# Editing a nanobody against a LytTR-type protein

The target is an HTH LytTR-type domain-containing protein from Alicyclobacillaceae, possibly represented here by a single domain. The binder is a nanobody (VHH). All structures and binding outcomes below are computed, not measured.

Target: MKQFINVKTMDGELKRTEIRRGVGFRLTTKEMILLREDVSYHIYLDDILGVISREEDETGIYQEKVGDTKVAHHFGASSYKIVATKLRMYNRSGMVERGSSTLFTQLSAGFSKQLLELLNA

Starting nanobody: QVQLQESGGGLVQAGGSLRVSCAASGRLDDKTVMAWFRQAPGKEREFLAAMKRRGNTKYGDSVRGRFTISRDYAKNSVDLQLDGLRPEDTAVYYCAAFYFYGGDRDDDYELYWGQGTQVTVSS

This is the structural model for those sequences.
């Protein structure tokens, strides 16, 4: 079984870590991080414009989109559309930064509550 | 329930300026983020500027120093001043409103888009 990619950078103080079905989530006082086997997606909280709940298809599986890229996500809890002004993607070769991005993901109740608290601080 | 109407687009020479405006028809509170995006044909929608909660501003890297966002609470509008325009700024400019709400009431999350206004910059 492959491990998550090593996180090369993480700003702020870690507040929450969740791992489900090969998908990792970290939340710090400054950023949200999604972890896959070969890539990590980093969004500074200051770069989040909106967090919008969504009705989803009855399939029970969301595909995350980062720009025109689809990213699978885990089940459980409400679905969210996260509108960000900047997204940093790290792999073993380096970092690619993208501008305006929309992330569709399911977040656990604990994660989403803590995210919203940090965004309101 | 909020409707957004952009105005002020048009044709301008390179190096020129335009002011685009986004008027909201519904009531917006201090938890609403107003933002400007643009989209050129065949390209992804690009973030330009936002007036975040409590008046904080944020700009996209490509337009920092050239574009200025401002809010007119009396007119319930958010304007974007476009200075130093270049042909590559040619696009449809969209206004968006994001309801950003913390706490336990997540049934009020909403996203509104305007219809867009065309900005064309000639060389």

The target's site centres on a strand running from Leu49 to Ser53. Nearby are strand residues Lys81 and Val83 and helical residues Asp46, Asp47, Leu119 and Asn120. Both chains are numbered sequentially, with no antibody numbering scheme.

At the start, the nanobody's CDR3 lies along this strand, its CDR2 meets the helical residues, and its framework Phe47 rests against target Leu49. Each mutant is compared with the parent, the best design so far.

## 1. F98W + G102T

With these CDR3 edits, predicted binding is essentially unchanged. Binder Phe98 lies against target Gly50, Ile52 and Val83, whereas Trp98 contacts target Leu49 and hydrogen-bonds to its backbone. Binder Thr102 adds hydrogen bonds to target Val51 and Ser53, which Gly102 lacks. The nanobody also repositions, so the new bonds may merely replace what is given up. The parent stays.

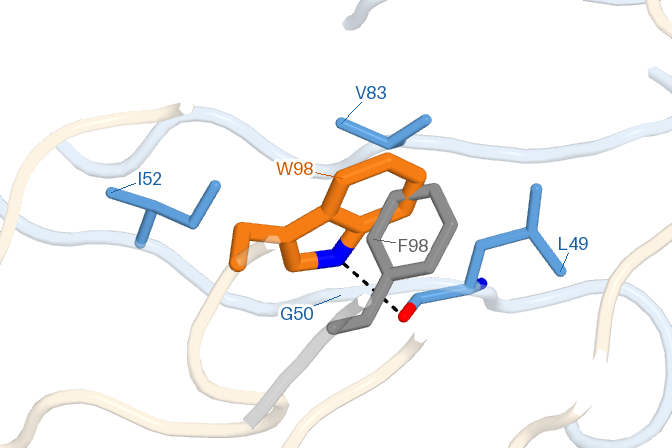
F98W near target Leu49, Gly50, Ile52 and Val83, with the old side chain gray, the new one orange and target residues blue. The close-ups each come from a single predicted structure, whose polar contacts are dashed; the description keeps to bonds found in a majority of the models.

## 2. A50I + F100I

This mutant is a far poorer predicted binder and is discarded. In the parent, CDR2 Ala50 grazes target Leu49, and CDR3 Phe100 covers target Gly50 and Leu119. The mutant has no reliable modelled complex. A bulky branched residue may not fit at binder position 50, but the pair cannot show which edit is responsible.

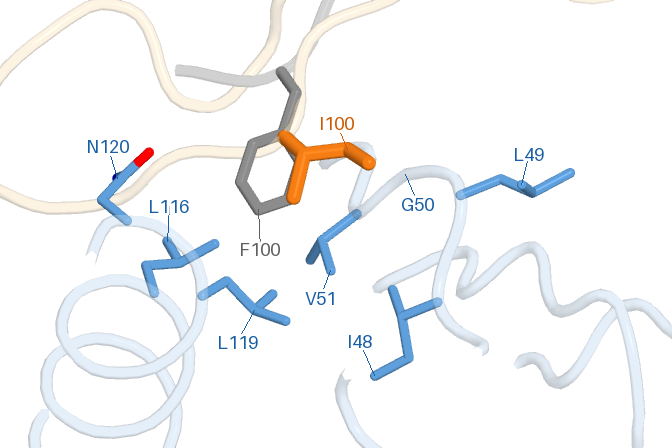
F100I beside target Leu49, Gly50, Val51 and Leu119.

## 3. Y109M + L111D

These CDR3 edits are predicted to be advantageous, and the mutant becomes the parent. Binder Met109 only brushes target Ile52 and Ser53, where tyrosine sits snugly. Binder Asp111 keeps the leucine's contact with target Ile52 and adds a salt bridge to target Lys81. Binder Tyr99 also gains a backbone hydrogen bond with target Val51. Pairing an acid with the neighbouring lysine is a plausible source of the gain.

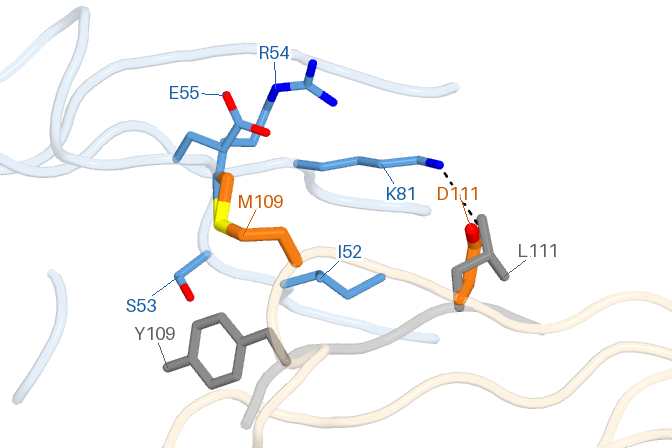
Y109M + L111D near target Ile52, Ser53 and Lys81, with the old binder superimposed on the new pose.

## 4. F100I + Y101E

Predicted binding is improved, and both CDR3 edits are carried forward. In the parent, binder Phe100 spreads across target residues 48 to 51 and Leu119; Ile100 retains only Leu119. Binder Glu101 keeps the backbone hydrogen bond to target Val51 but loses the tyrosine's contacts with target Ser53 and Leu116. These losses do not explain the improvement. Since Ile100 is acceptable here, A50I becomes the likelier problem in mutant 2.

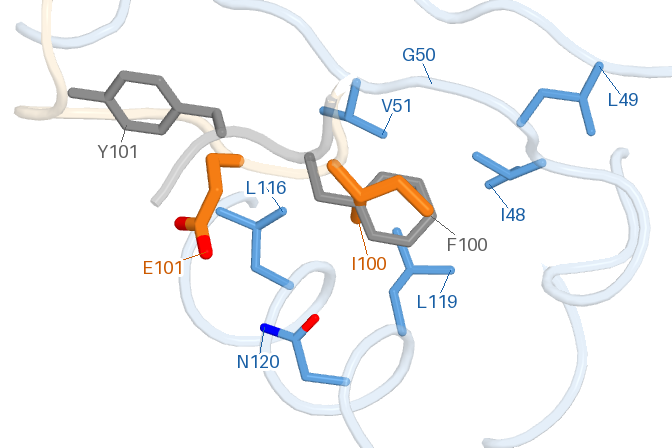
F100I + Y101E near target Gly50, Val51, Leu116 and Leu119.

## 5. V33L + G103I

The mutant is expected to be a weaker binder and is dropped. CDR1 Leu33 meets target Leu49, as valine does. In CDR3, Gly103 skims target Ser53 and Tyr80, and Ile103 skims only Ser53. Binder Arg53 also loses its close fit against target Asn120. The added bulk gains no partner and may disturb the loops.

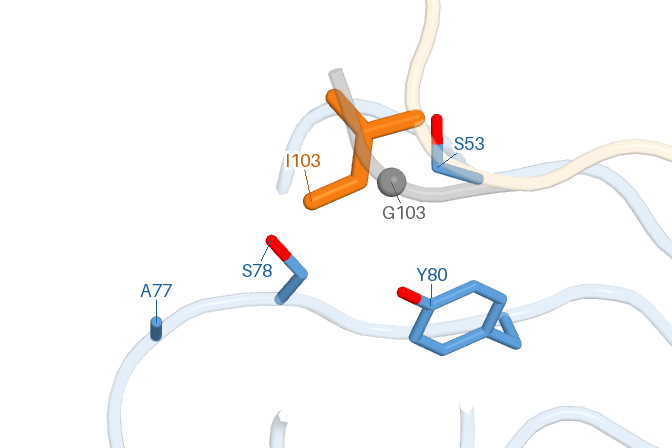
G103I near target Ser53, Ser78 and Tyr80.

## 6. F98L + Y99K

These CDR3 edits reduce predicted binding, so the parent stands. Binder Leu98 preserves the phenylalanine's contacts with target Leu49 and Val83, and Lys99 preserves the backbone bond to target Val51. In the framework, Phe37 loses target Leu49 while Glu44 gains a salt bridge to target Arg98. Looser coverage of Leu49 may contribute, though the contacts at the edited positions offer no explanation.

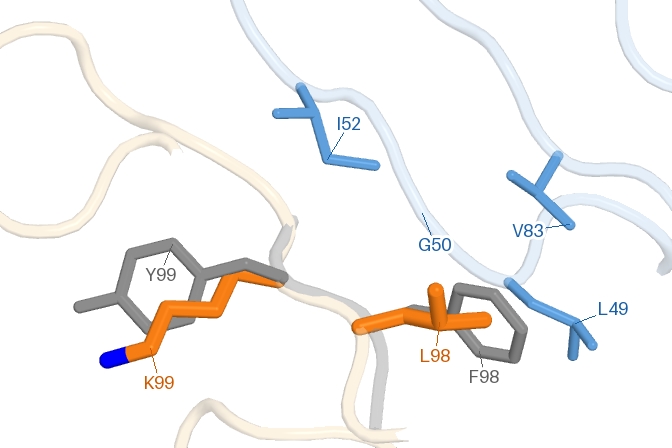
F98L + Y99K beside target Leu49, Gly50, Ile52 and Val83.

## 7. E101Y + G103P

This CDR3 pair is predicted to be tolerated, without displacing the parent. Binder Tyr101 makes the same backbone hydrogen bond to target Val51 as glutamate, as expected for a bond that uses no side-chain atoms. Binder Pro103 gives up the glycine's faint contacts with target Ser53 and Tyr80, which appear dispensable.

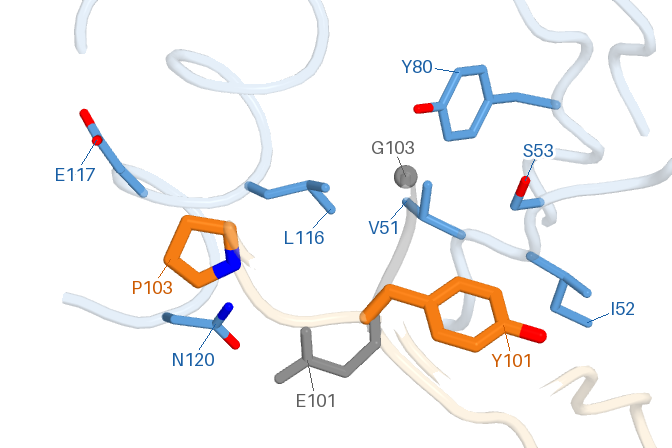
E101Y + G103P near target Val51, Ile52, Ser53 and Tyr80.

## 8. V33L + D111A

Predicted binding is sharply reduced, and the mutant is rejected. No dependable complex emerges. In the parent, binder Val33 touches target Leu49, while binder Asp111 touches target Ile52 and pairs with target Lys81. Alanine has neither the aspartate's charge nor its reach. Because mutant 5 still docks with V33L, the edit at 111 is the stronger suspect.

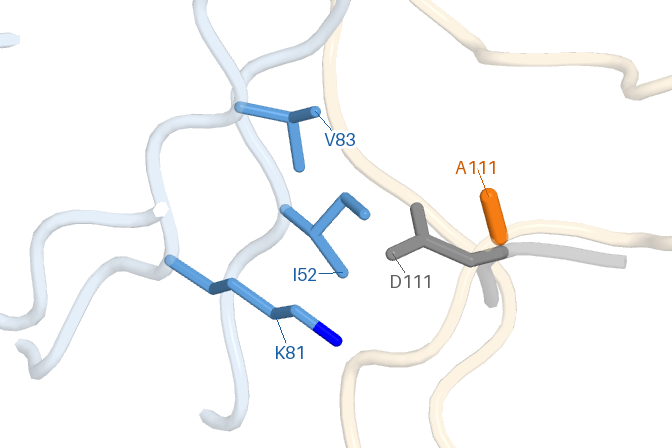
D111A near target Ile52, Lys81 and Val83.

## 9. V33I + I100V

This mutant is a poorer predicted binder and is not kept. Binder Ile33 maintains the contact with target Leu49. Binder Val100 still reaches target Leu119 and adds Gly50, and the backbone of framework Arg45 gains a hydrogen bond to target Ser100. The contacts do not account for the decline, although a shorter side chain at binder position 100 might fill its space less well.

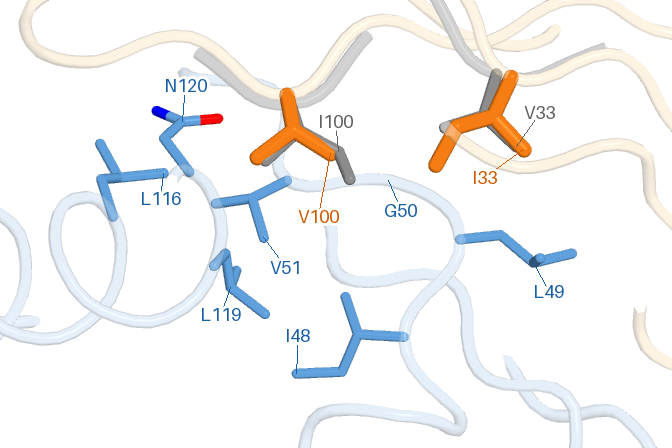
I100V + V33I near target Leu49, Gly50 and Leu119.

## 10. A35P + F98S

The pair is predicted to be severely damaging, and the parent is retained. The model cannot place this mutant with confidence. Binder Ala35, in CDR1, lies at the margin of target Leu49, and binder Phe98 covers target Leu49 and Val83. Serine would leave that hydrophobic patch exposed, while proline could distort the nanobody's backbone. Either might suffice.

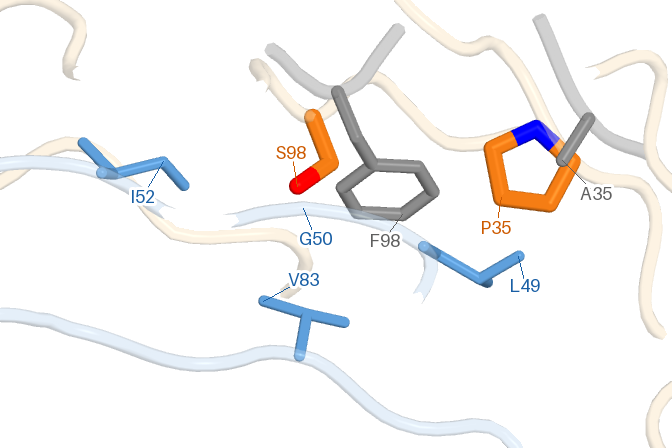
F98S + A35P near target Leu49, Gly50, Ile52 and Val83.

## 11. Y99L + I100M

Predicted binding is about the same, so neither edit is adopted. Binder Leu99 loses the backbone bond to target Val51 and only grazes target Ile52. Binder Met100 exchanges target Leu119 for Gly50, Val51 and Leu116. The nanobody settles differently, bringing its Met109 against target Val51 and Tyr80. New nonpolar contacts may offset the lost bond.

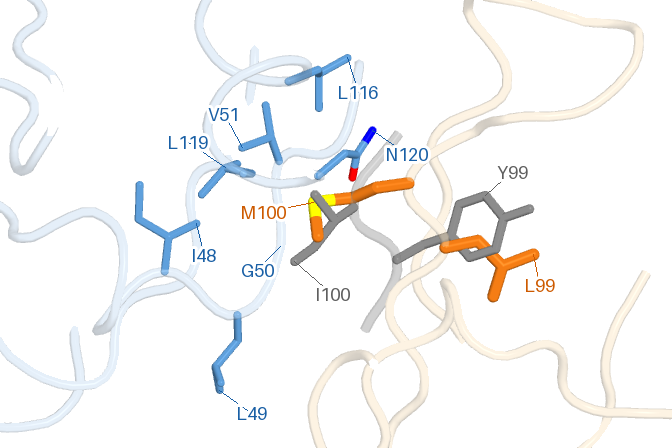
I100M + Y99L near target Gly50, Val51, Leu116 and Leu119.

## 12. R53L + R105S

These edits are predicted to be tolerated but bring no advantage, and the parent stays. In CDR2, Leu53 still leans against target Asn120 but cannot make the arginine's hydrogen bond to it. CDR3 position 105 has no persistent partner with either side chain. The hydrogen bond to Asn120 therefore seems optional in this setting.

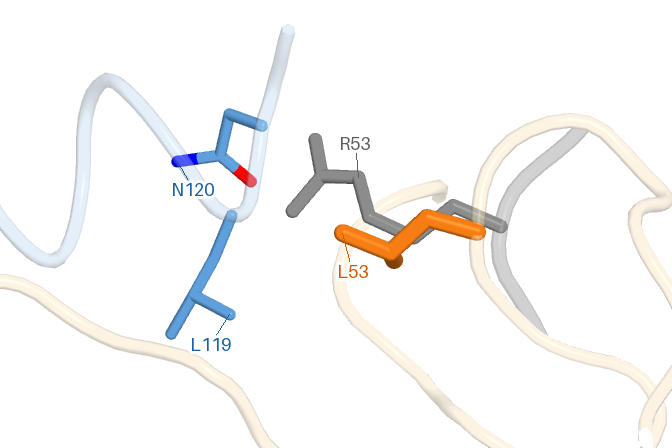
R53L beside target Leu119 and Asn120.

## 13. R53F + F98W

The mutant is expected to be a much weaker binder and is discarded. Binder Phe53 touches target Asn120 without the arginine's hydrogen bond, and binder Trp98 still covers target Leu49 and Val83. Elsewhere, binder Lys58 loses its salt bridge to target Asp46, and binder Tyr99 loses its backbone bond to target Val51. The two large rings may together unseat the loops. Tryptophan is not harmful in every setting, as mutant 1 shows.

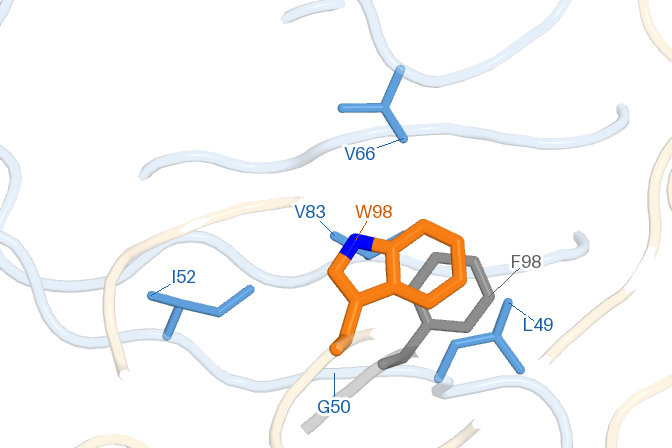
F98W near target Leu49, Ile52, Val66 and Val83.

## 14. V33I + M109Y

This mutant is a better predicted binder and becomes the parent. Binder Ile33 contacts target Leu49 as before, and the restored Tyr109 only brushes target Ile52 and Arg54. The clearer change is at binder Glu101, which now lies against target Ile52 and hydrogen-bonds to both the side chain and backbone of target Ser53. The edits may help indirectly by seating CDR3. The result also points toward Asp111 in mutant 3, and against Val100 in mutant 9.

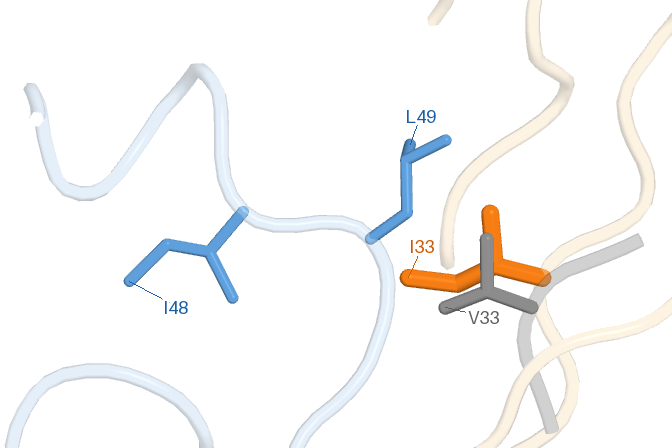
V33I beside target Ile48 and Leu49.

## 15. A50S + F98L

Predicted binding is little changed, and the parent is kept. Binder Ser50 fits closer to target Leu49 than alanine does, and binder Leu98 retains target Leu49 and Val83. Framework Glu44 gains a salt bridge to target Arg98, while CDR2 Lys52 loses its bonds to target Asp46 and Arg53 loses its hydrogen bond to target Asn120. Gains and losses may cancel. Leucine can evidently serve at binder position 98, which casts suspicion on Y99K in mutant 6.

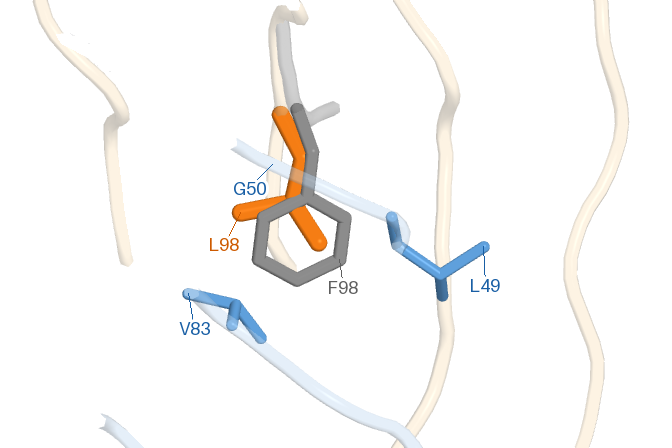
F98L beside target Leu49, Gly50 and Val83.

## 16. F98Y + Y109V

These CDR3 edits greatly reduce predicted binding and are rejected. Binder Tyr98 keeps target Leu49 and Val83, and Val109 remains peripheral to target Ile52. However, binder Glu101 loses the contacts with target Ile52 and Ser53 that appeared in mutant 14. This fits an indirect supporting role for Tyr109, although placing a hydroxyl in the hydrophobic patch could also be costly.

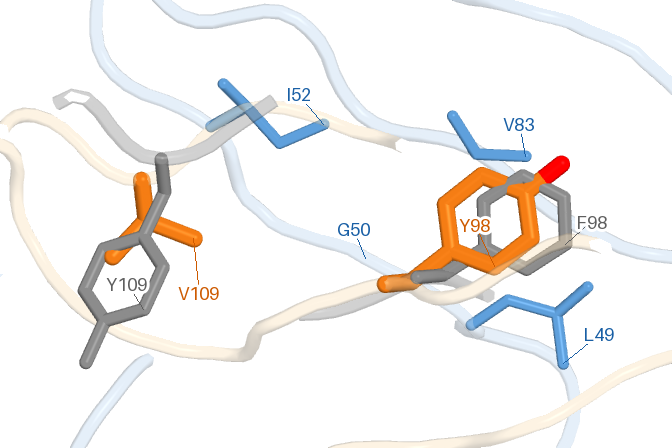
F98Y + Y109V near target Leu49, Gly50, Ile52 and Val83.

## 17. D107L + E110F

Together these CDR3 edits are predicted to be highly damaging, so the parent stands. Binder Asp107 hydrogen-bonds to target Ser53, whereas leucine finds no lasting partner. Binder Phe110, like the glutamate it replaces, only skims target Ile52. The nanobody moves, and its Glu101 loses target Ile52 and the backbone bond to Ser53. This end of the strand appears to suit polar partners.

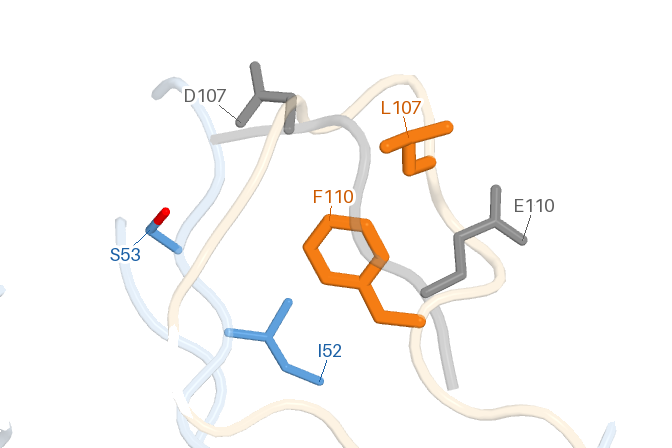
D107L + E110F near target Ile52 and Ser53, with the old binder superimposed on the new pose.

## 18. R53H + D111I

The mutant is a far poorer predicted binder, with no trustworthy docked structure, and is dropped. In the parent, binder Arg53 hydrogen-bonds to target Leu119 and Asn120, and binder Asp111 pairs with target Lys81. Isoleucine cannot form that salt bridge. The parallel with mutant 8 implicates position 111, although histidine may contribute and the starting nanobody docks with leucine at 111.

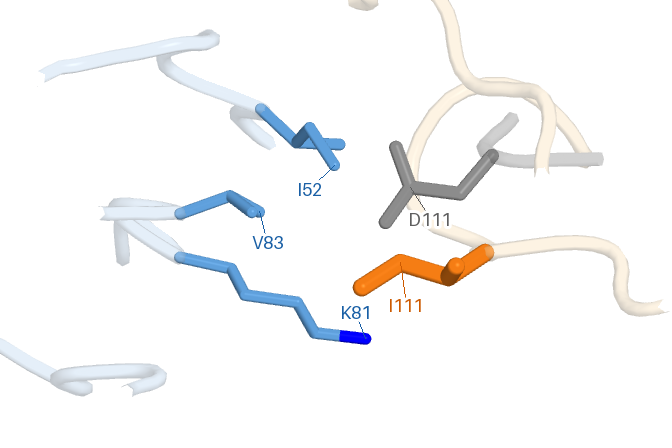
D111I near target Ile52, Lys81 and Val83.

## The resulting design

Mutant 14 is the best overall and a far better predicted binder than the start, with a confidently modelled interface. It carries V33I + F100I + Y101E + L111D, and position 109 has returned to tyrosine.

Final nanobody: QVQLQESGGGLVQAGGSLRVSCAASGRLDDKTIMAWFRQAPGKEREFLAAMKRRGNTKYGDSVRGRFTISRDYAKNSVDLQLDGLRPEDTAVYYCAAFYIEGGDRDDDYEDYWGQGTQVTVSS

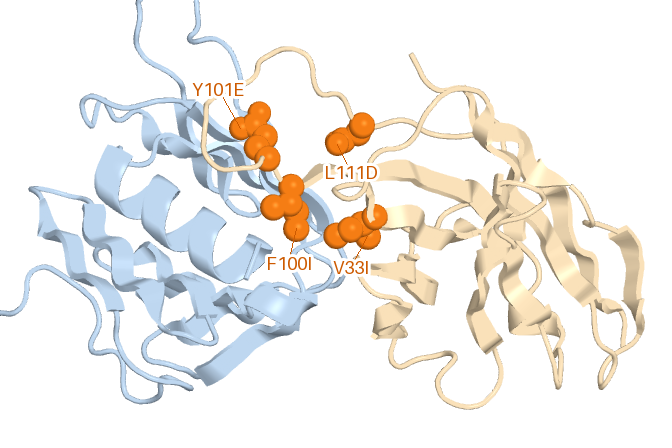
The final complex, with the target pale blue, the binder pale orange and side chains that differ from the start as orange spheres.

## What this target wants from a binder

The predictions favor a CDR3 that runs along the target's strand, with the backbones of binder residues 99 and 101 hydrogen-bonded to target Val51. Around it, they favor hydrophobic side chains: binder Ile33, Phe37, Phe47, Phe98 and Ile100 surround target Leu49, with Phe98 reaching target Val83 and Ile100 reaching target Leu119. Leucine at 98 and methionine at 100 appear to be workable alternatives.

At the edges, the predictions favor polar and charged partners. Binder Asp111 pairs with target Lys81, and binder Glu101 and Asp107 hydrogen-bond to target Ser53, perhaps supported by Tyr109. Binder Lys52 and Lys58 meet the target's acidic Asp46 and Asp47 region, and framework Asp61 pairs with target Lys86. Binder Arg53 suits target Asn120, though leucine seems tolerated.

The predictions disfavor replacing the binder's acids at 107 and 111 with nonpolar residues, adding bulk at 50, putting serine or tyrosine at 98, and placing a ring at 53. Because every mutant carries a pair of edits, these preferences for single positions remain inferences.